The target is a bacterial isochorismatase-like domain-containing protein.

Target sequence: MARRSLLLLIDFQARLMPVLSGGTEAINSAIWLGGIAQALEIPVWLTEHCPDKLGASAPMTHLLSERTRCFTKRSFSALDAQDFRKALEQSGCDQLVVCGAEAHVCVMQTVLSLCGAGYRVALVADGVASRRPREAALGVARCEAAGASIVSAEMVAYEWLGCADHVLFGDIHRRYLKPRAAEHLTFPGLGG

Starting nanobody, numbered sequentially rather than by an antibody scheme: EVQLVESGGGVVQPGGSLRLSCAASGSISSDNIMAWYRQAPGKQRELVALILYFGTTNSADSVKGRFTISRVNAKDTVYLQMNSLRPEDTALYYCYMLGSINGRNGEYWGQGTLVTVSS

The predicted pose of the binder on its target:
């Protein structure tokens, strides 16, 4: 499961974040999952849409690793950016776990393109947001209809680990899973 | 309008310790993410450590094992305990928060506190 997986964080950009409904919750989930991805040596990639207009990625999305790659694009689908598409083909990954914004725009169009290209896509409902909650819910439903699996960040973390005997399970449980398990979470991708 | 205030910087000898604190003022969302960044002279600003509201942390490899980020949510305060300090840790240290203050979503930066590690 984890060996061919890639975490994709779409357009968590400074000028977009303030207008999102549930945006802070979504990026919180994405960073949480990114930390687990780093511990499991799963690649984490970012996209930035028109950074001249939307600004750079929120600094916390760097995830404290040189393995974090960032691609700029002007297309809504990241797969229409040639450097991103080529890098993804060369990565050997066949599953993408997707967080980002807006759920009904760049996220949705990227997911639709990835599904059409034969990638397995898991769309993280607590890791995506839109300006309006109903737009996020409609975008997520469109992705599901196209074959994406709609998941929570916690589902992904456990699927990456696979079993309690995973060598890193104890460390990841203590650092990530346990602290979050007791907290109230929202799912901006499901409309709130 | 300064809404994040750092303190605890100073001059310390190599091998010494410092504790930075950052207090947020105003009505702060409970989903916020707090972090410490630093910028050494002539270098780009870099993330040192982050902490999620519920306690999950991550730190840069260069400080792992030496620096510990923590928070007290009841006080809206984040700390950076810096041990085994080296001359290369000399930098201006910035507090950062992503979240809402008084209902306004966004990124918030403090003005910085200087840490100098020098014999």
């Amino acid at each position: 499961m984890a060996r061919r997986s890639l975490l994709l964080l779409i357009d968590f950009q400074a000028r977009l974040m303030p207008v999102l409904s549930g945006g802070t919750e979504a990026i919180n989930s994405a960073i949480w999952l990114g930390g687990i991805a780093q511990a499991l040596e799963i690649p984490v990639w970012l996209t930035e849409h028109c950074p001249d207009k939307l600004g750079a990625s929120a600094p916390m999305t760097h995830l404290l690793s040189e393995r974090t790659r960032c691609f700029t694009k002007r297309s809504f689908s990241a797969l229409d950016a040639q450097d991103f598409r080529k890098a993804l083909e060369q990565s050997g990954c066949d599953q993408l776990v997707v967080c980002g914004a807006e759920a009904h725009v760049c996220v949705m169009q990227t997911v639709l393109s990835l599904c059409g290209a034969g990638y397995r896509v898991a769309l993280v409902a607590d890791g995506v947001a839109s300006r309006r909650p109903r737009e996020a819910a409609l975008g997520v439903a469109r992705c599901e209809a196209a074959g994406a699996s709609i998941v929570s960040a916690e589902m992904v973390a456990y699927e990456w680990l696979g079993c309690a005997d995973h060598v890193l399970f104890g460390d990841i449980h203590r650092r990530y899973l346990k602290p979050r398990a007791a907290e109230h979470l929202t799912f901006p991708g499901l409309g709130g | 309008e300064v809404q994040l205030v750092e303190s605890g910087g100073g001059v310390v000898q190599p091998g010494g310790s410092l504790r930075l604190s950052c207090a947020a003022s105003g009505s702060i969302s409970s989903d916020n993410i707090m972090a410490w960044y630093r910028q050494a002279p002539g270098k780009q600003r870099e993330l040192v450590a982050l902490i999620l509201y519920f306690g999950t942390t991550n730190s840069a490899d260069s400080v792992k094992g030496r620096f510990t980020i923590s928070r007290v949510n009841a006080k809206d305060t984040v700390y950076l305990q810096m041990n085994s300090l080296r001359p290369e840790d000399t930098a201006l240290y910035y507090c950062y928060m992503l979240g809402s203050i008084n209902g306004r979503n966004g990124e918030y930066w403090g003005q910085g506190t200087l840490v100098t590690v020098s014999s």

All structures and binding outcomes below come from computation, and none has been measured.

What does L50V/L98Y do to the starting nanobody? It lowers predicted affinity. In CDR2, the smaller Val50 trades the target's Ile31 for Leu63. In CDR3, Tyr98 keeps leucine's contact with the target's Ile27, reaches Met17, Thr24 and Met60, and hydrogen-bonds to the Met17 backbone. Meanwhile, the binder's Asn58 loses its hydrogen bond to the target's Gln38. Neither swap can be blamed alone, and the starting design remains the reference, our best so far.

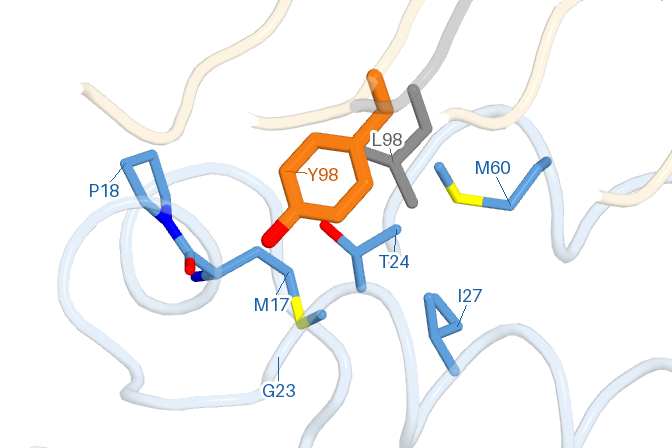
L98Y near the target's Met17, Thr24, Ile27 and Met60, with the old side chain gray, the new one orange and target residues blue. Only one of the repeated predictions is pictured each time, with dashes for its possible hydrogen bonds; the text goes by what most predictions agree on, which may be fewer bonds.

How does L98F fare by itself? Predicted affinity is about the same. Phe98 adds the target's Thr24 and Pro59 to the Ile27 contact, but the nanobody shifts, losing its contacts with Ile31 and Pro18 while making others. The gains and losses may cancel, and Leu98 stays.

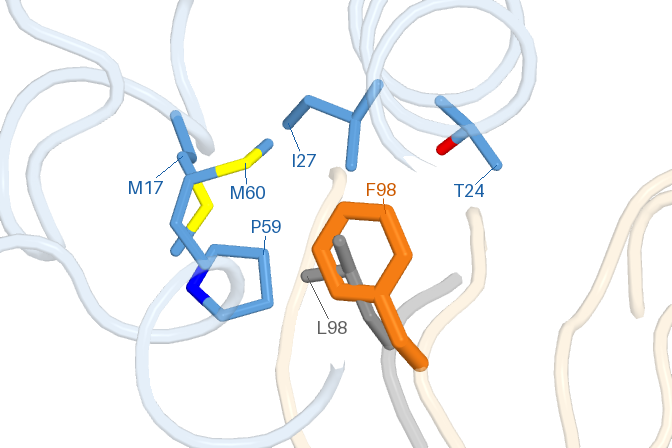
L98F with the target's Thr24, Ile27 and Pro59.

What happens with G99N? Predicted affinity is far lower, and no reliable bound structure emerges. The binder's Gly99, in CDR3, only grazes the target's Thr24. Glycine may matter because it takes little room and permits backbone angles that other residues resist.

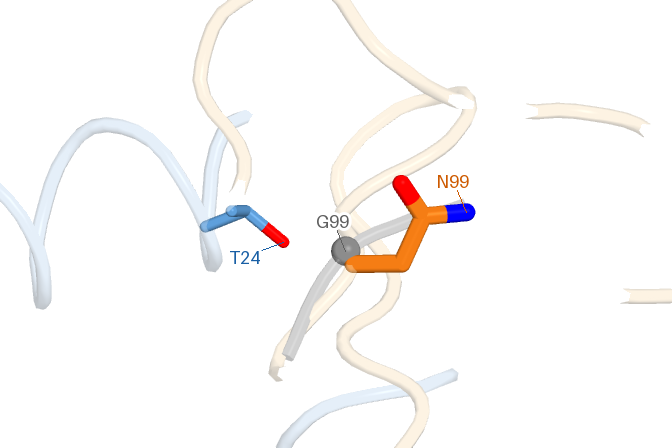
G99N laid onto the reference pose, near the target's Thr24.

What about Y53S, in CDR2? This mutant has higher predicted affinity and becomes the reference. Tyr53 made no consistent contact, whereas Ser53 hydrogen-bonds to the target's Asn28 through both backbone and side chain. A short hydroxyl side chain seems well placed to meet that amide. The binder's Phe54 also gains the target's Trp32 and Arg180, though the bond to Gln38 goes.

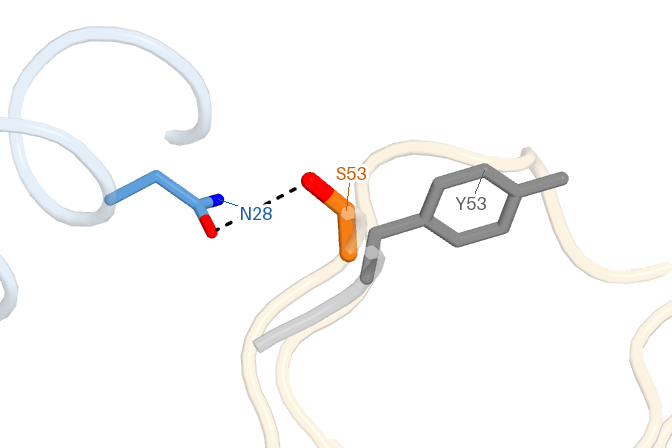
Y53S beside the target's Asn28.

How does CDR1 respond to I33T? Predicted affinity drops sharply. The binder's Ile33 rested against the target's Ile27 and Asn28, while Thr33 touches Met60 and hydrogen-bonds to Asn28. Both of Ser53's bonds to Asn28 vanish, so threonine may be disrupting a better arrangement while also offering less nonpolar surface.

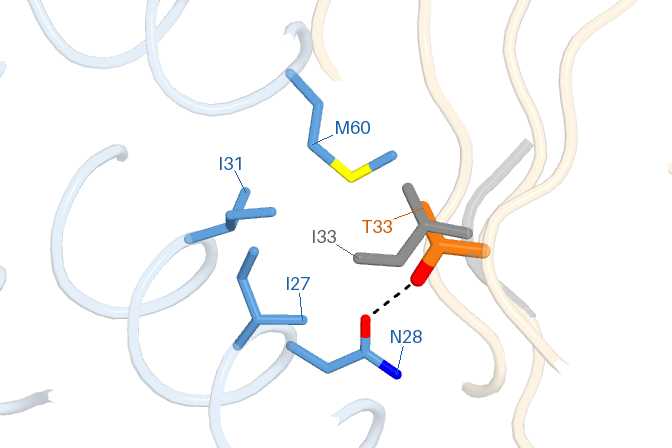
I33T with the target's Ile27, Asn28 and Met60.

What comes of F54L/S59P? The pair gives much lower predicted affinity. Leu54 keeps phenylalanine's contacts with the target's Arg180 and Glu183 but loses Trp32, and the binder's Leu50 leaves Ile31. Position 59 of the binder makes no lasting contact either way, although proline could strain the backbone. Either swap could be responsible.

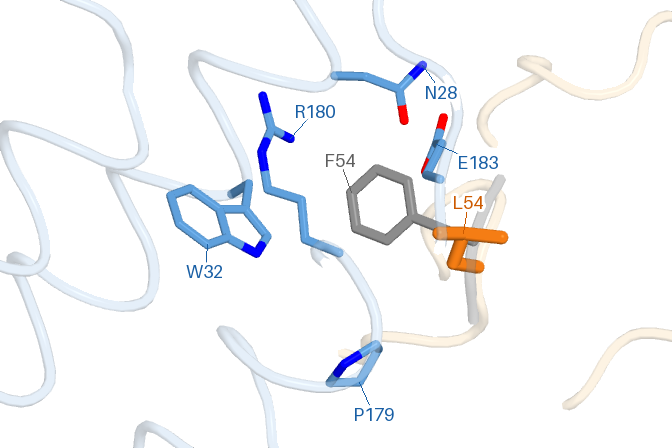
F54L with the target's Trp32, Arg180 and Glu183.

And F54L/T56G? Again, predicted affinity is far lower. Leu54 now lies against the target's Asn28 and Leu185, away from phenylalanine's partners. The binder's Thr56 had nestled against Trp32 and Tyr176 and hydrogen-bonded to the Arg175 backbone, and glycine keeps none of this. Losing these contacts together plausibly loosens CDR2.

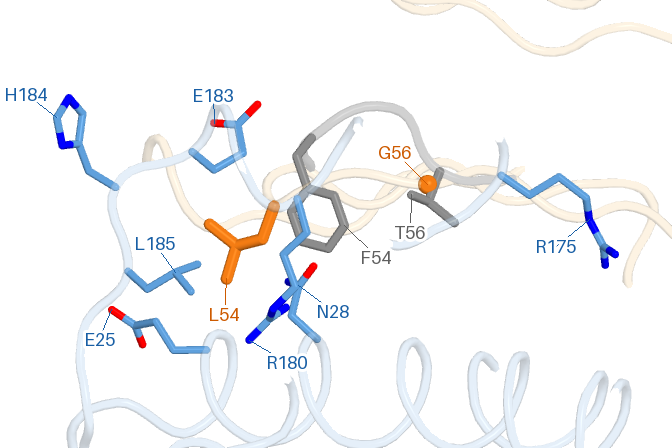
F54L/T56G near the target's Asn28, Arg175 and Leu185.

What does F54N do alone? Predicted affinity is much lower, with no dependable pose. A small amide replaces the ring that lay against the target's Trp32, Arg180 and Glu183. Lost packing may contribute, but the contacts cannot show whether the trouble is the ring's absence or asparagine itself.

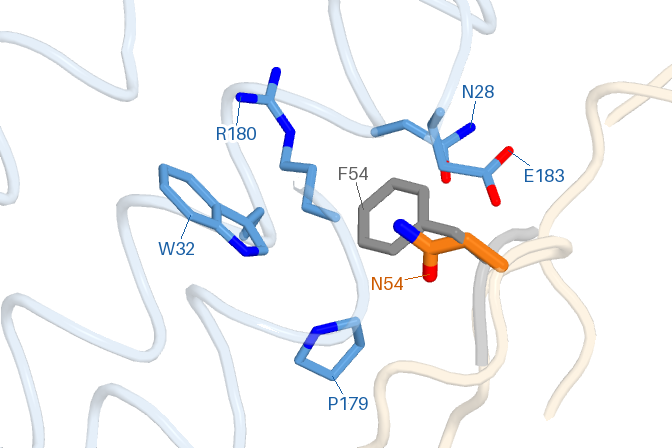
F54N laid onto the reference pose, near the target's Trp32, Arg180 and Glu183.

How does N58E turn out? Predicted affinity is higher, and Glu58 joins Ser53 in the reference. In CDR2, Asn58 had only brushed the target's Gly35 and Tyr176. The longer glutamate lies against Tyr176 and hydrogen-bonds to it, which suggests that reach helps here. The binder's Leu52 also gains contact with the target's Asn28.

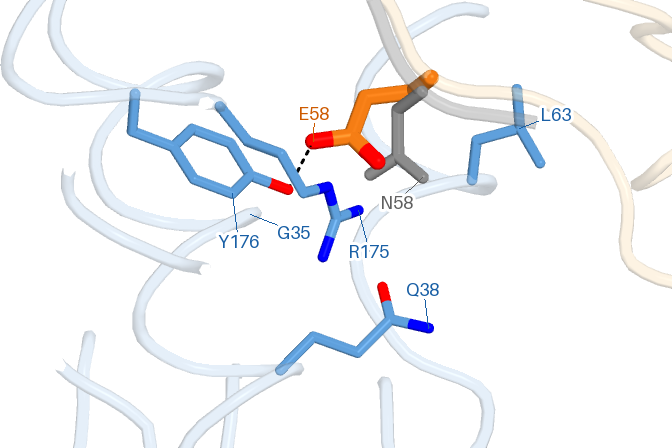
N58E with the target's Gly35 and Tyr176.

What is the effect of L98D? Predicted affinity falls steeply, and the nanobody finds no convincing position. Its Leu98 sat against the target's Ile27. Aspartate would put a charge beside that nonpolar side chain, probably shedding water without finding a partner to compensate.

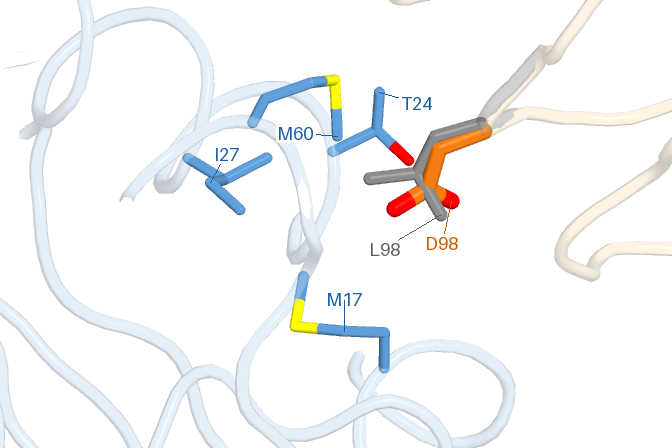
L98D laid onto the reference pose, near the target's Met17, Ile27 and Met60.

Where does L52T/L98P lead? To far lower predicted affinity and no trustworthy pose. The binder's Leu52 covered the target's Asn28, Ile31 and Trp32, while Leu98 met Ile27. Threonine is shorter and more polar, and proline constrains the backbone, so either could undermine the fit.

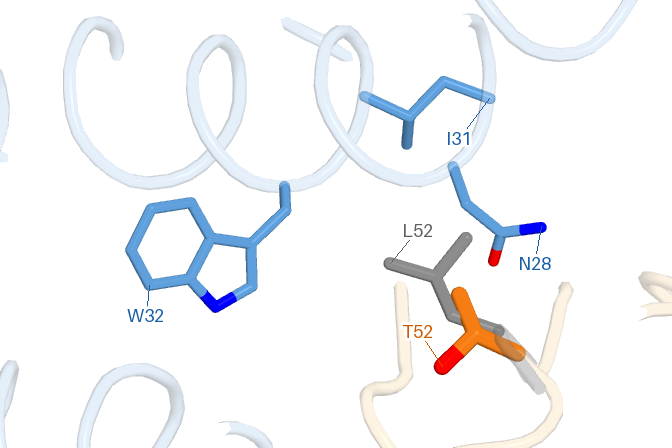
L52T laid onto the reference pose, near the target's Asn28, Ile31 and Trp32.

What about L50I/L98W? This mutant's predicted affinity is much lower. Ile50 scarcely reaches the target's Ile31, and the bulky Trp98 leaves Ile27 for Ala14, Met17 and Pro18. The binder's Glu58 gains a salt bridge to the target's Arg175, but this apparently cannot offset the altered packing.

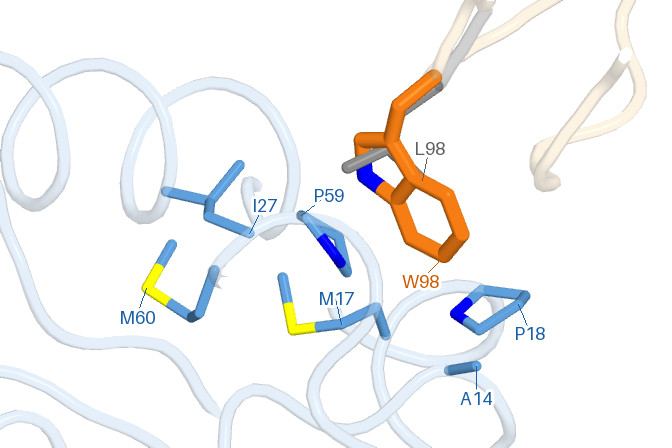
L98W with the target's Ala14, Met17, Pro18 and Ile27.

How does L50F compare with the reference? Its predicted affinity is lower. Phe50 keeps leucine's contact with the target's Ile31 and adds Leu63, and the salt bridge between the binder's Glu58 and the target's Arg175 appears here too. These added contacts do not explain the decline.

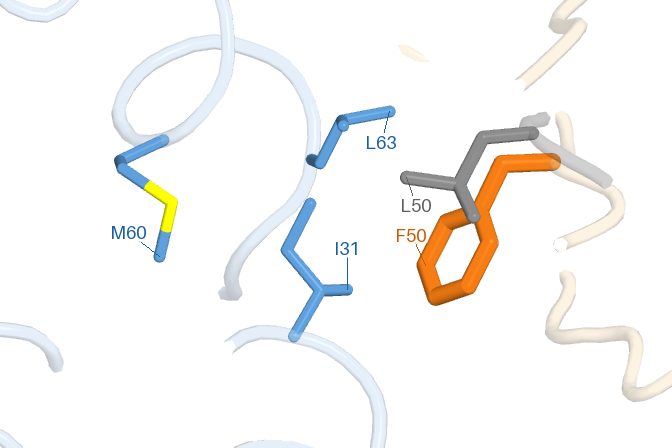
L50F with the target's Ile31 and Leu63.

What does N105W do in CDR3? It brings far lower predicted affinity, with the binding mode left unresolved. The binder's Asn105 touched the target's Pro18 and hydrogen-bonded to its backbone. Tryptophan may simply be too large for the space.

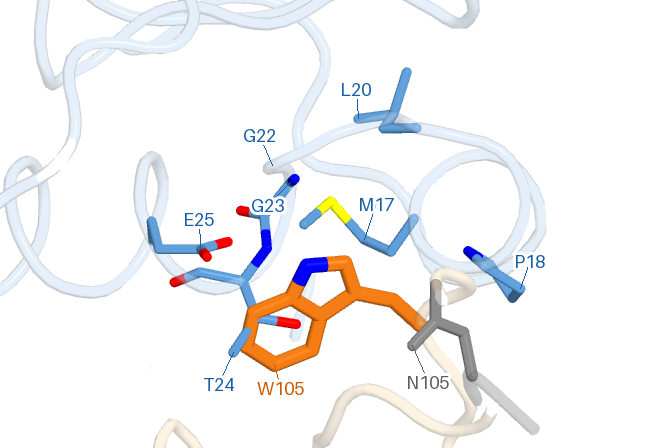
N105W laid onto the reference pose, near the target's Pro18 and Thr24.

What follows from N32P/S59N? Predicted affinity is down by a wide margin. The binder's Pro32 loses asparagine's faint contacts with the target's Thr24 and Asn28, while Asn59 just skims Leu63. The binder's Asp31 also pulls away from Thr24 and Glu25, easing a meeting of like charges but giving up packing. Proline may reshape CDR1, though its effect is not isolated.

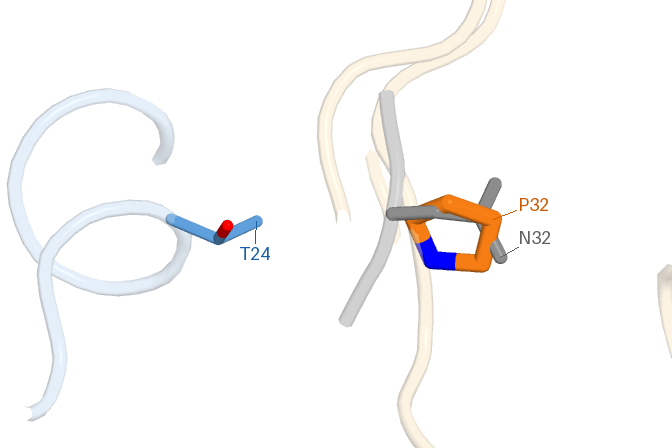
N32P near the target's Thr24.

How does I28V/E58F fare? Predicted affinity is higher, and both swaps enter the reference. Position 28 of the binder, in CDR1, has no stable contact as either residue. Phe58 gives up glutamate's hydrogen bond but spreads across the target's Ile31, Gly35, Leu63 and Tyr176, a largely nonpolar patch where glycine leaves room for a ring. The binder's Ile33 and Leu50 lose the target's Ile27 and Ile31, respectively. Phe58 is the likelier source of the gain, but it is not tested alone.

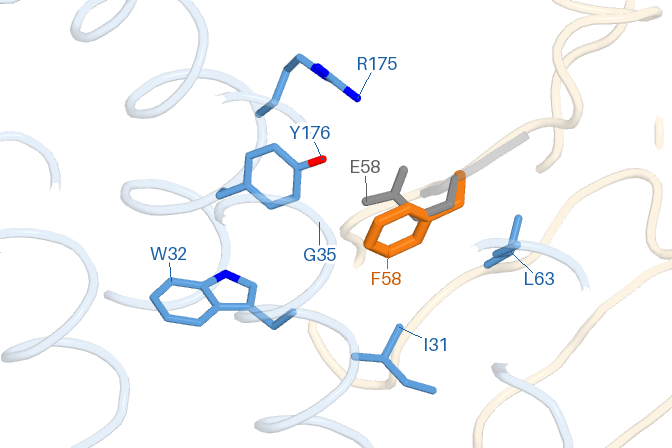
E58F with the target's Ile31, Gly35, Leu63 and Tyr176.

What happens with S53Q/T56Y? Predicted affinity is far lower. The longer Gln53 loses serine's hydrogen bonds to the target's Asn28. Tyr56 contacts and hydrogen-bonds to the target's Tyr176, but abandons threonine's hold on Trp32 and the Arg175 backbone. The binder's Phe58 also loses Ile31 and Tyr176, hinting that the two rings compete for space.

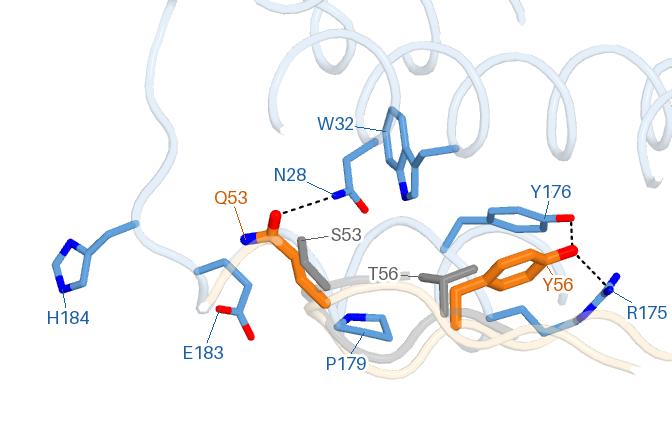
S53Q/T56Y with the target's Asn28, Trp32, Arg175 and Tyr176.

And what of F54S/N105E? Predicted affinity is essentially unchanged, so the reference stays. Ser54 keeps the target's Arg180 and adds Pro179, but loses Asn28, Trp32 and Glu183. Glu105 exchanges contact with Pro18 for a hydrogen bond to Thr24, and the binder's Ser53 gains one to Glu183. These bonds may offset the lost packing, so a ring at 54 is not always required.

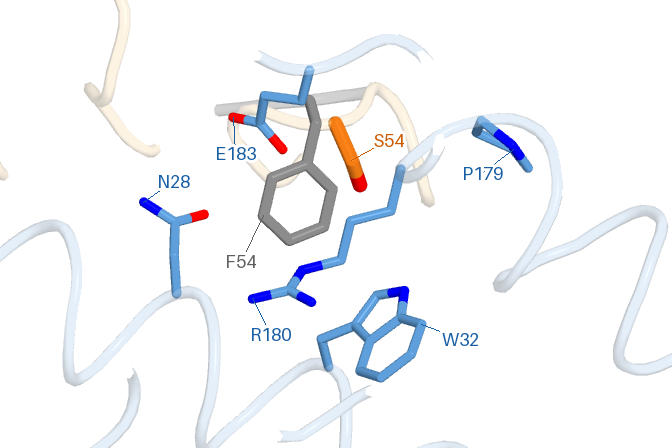
F54S with the target's Trp32, Pro179, Arg180 and Glu183.

The best design overall carries I28V/Y53S/N58F, with far higher predicted affinity than the start and a confidently modelled interface.

Its sequence: EVQLVESGGGVVQPGGSLRLSCAASGSVSSDNIMAWYRQAPGKQRELVALILSFGTTFSADSVKGRFTISRVNAKDTVYLQMNSLRPEDTALYYCYMLGSINGRNGEYWGQGTLVTVSS

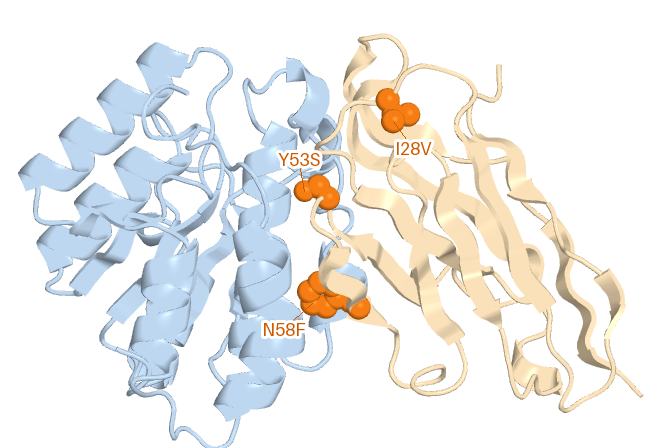
The final complex, with the target pale blue, the binder pale orange and side chains that differ from the start as orange spheres.

What does this target want from a binder? The predictions favor a CDR2 fitted closely to the helical surface running from the target's Asn28 to Gly35, and to nearby Tyr176. That means a small hydrogen-bonding serine at binder position 53 for Asn28, leucine at 52 over Ile31 and Trp32, and a compact threonine at 56 for Trp32, Tyr176 and the Arg175 backbone. Position 58 does best, alongside Val28, with a phenylalanine spanning the target's Ile31, Gly35, Leu63 and Tyr176. Phenylalanine is also the safest choice at 54, though serine is tolerated together with Glu105. The support for keeping Leu52 and Thr56 comes only from paired swaps.

Elsewhere on the binder, the predictions favor keeping Ile33 beside the target's Asn28, leucine or phenylalanine at 98 against Ile27, and Leu50 and Gly99 as they are. They argue against a negative charge at 98, threonine at 33, asparagine at 54 or 99, and extra bulk at 50 or 105. Every mutant that introduces proline also has much lower predicted affinity, though always with a second swap. Added contacts are no guarantee of a gain, especially when they displace those of a neighbor.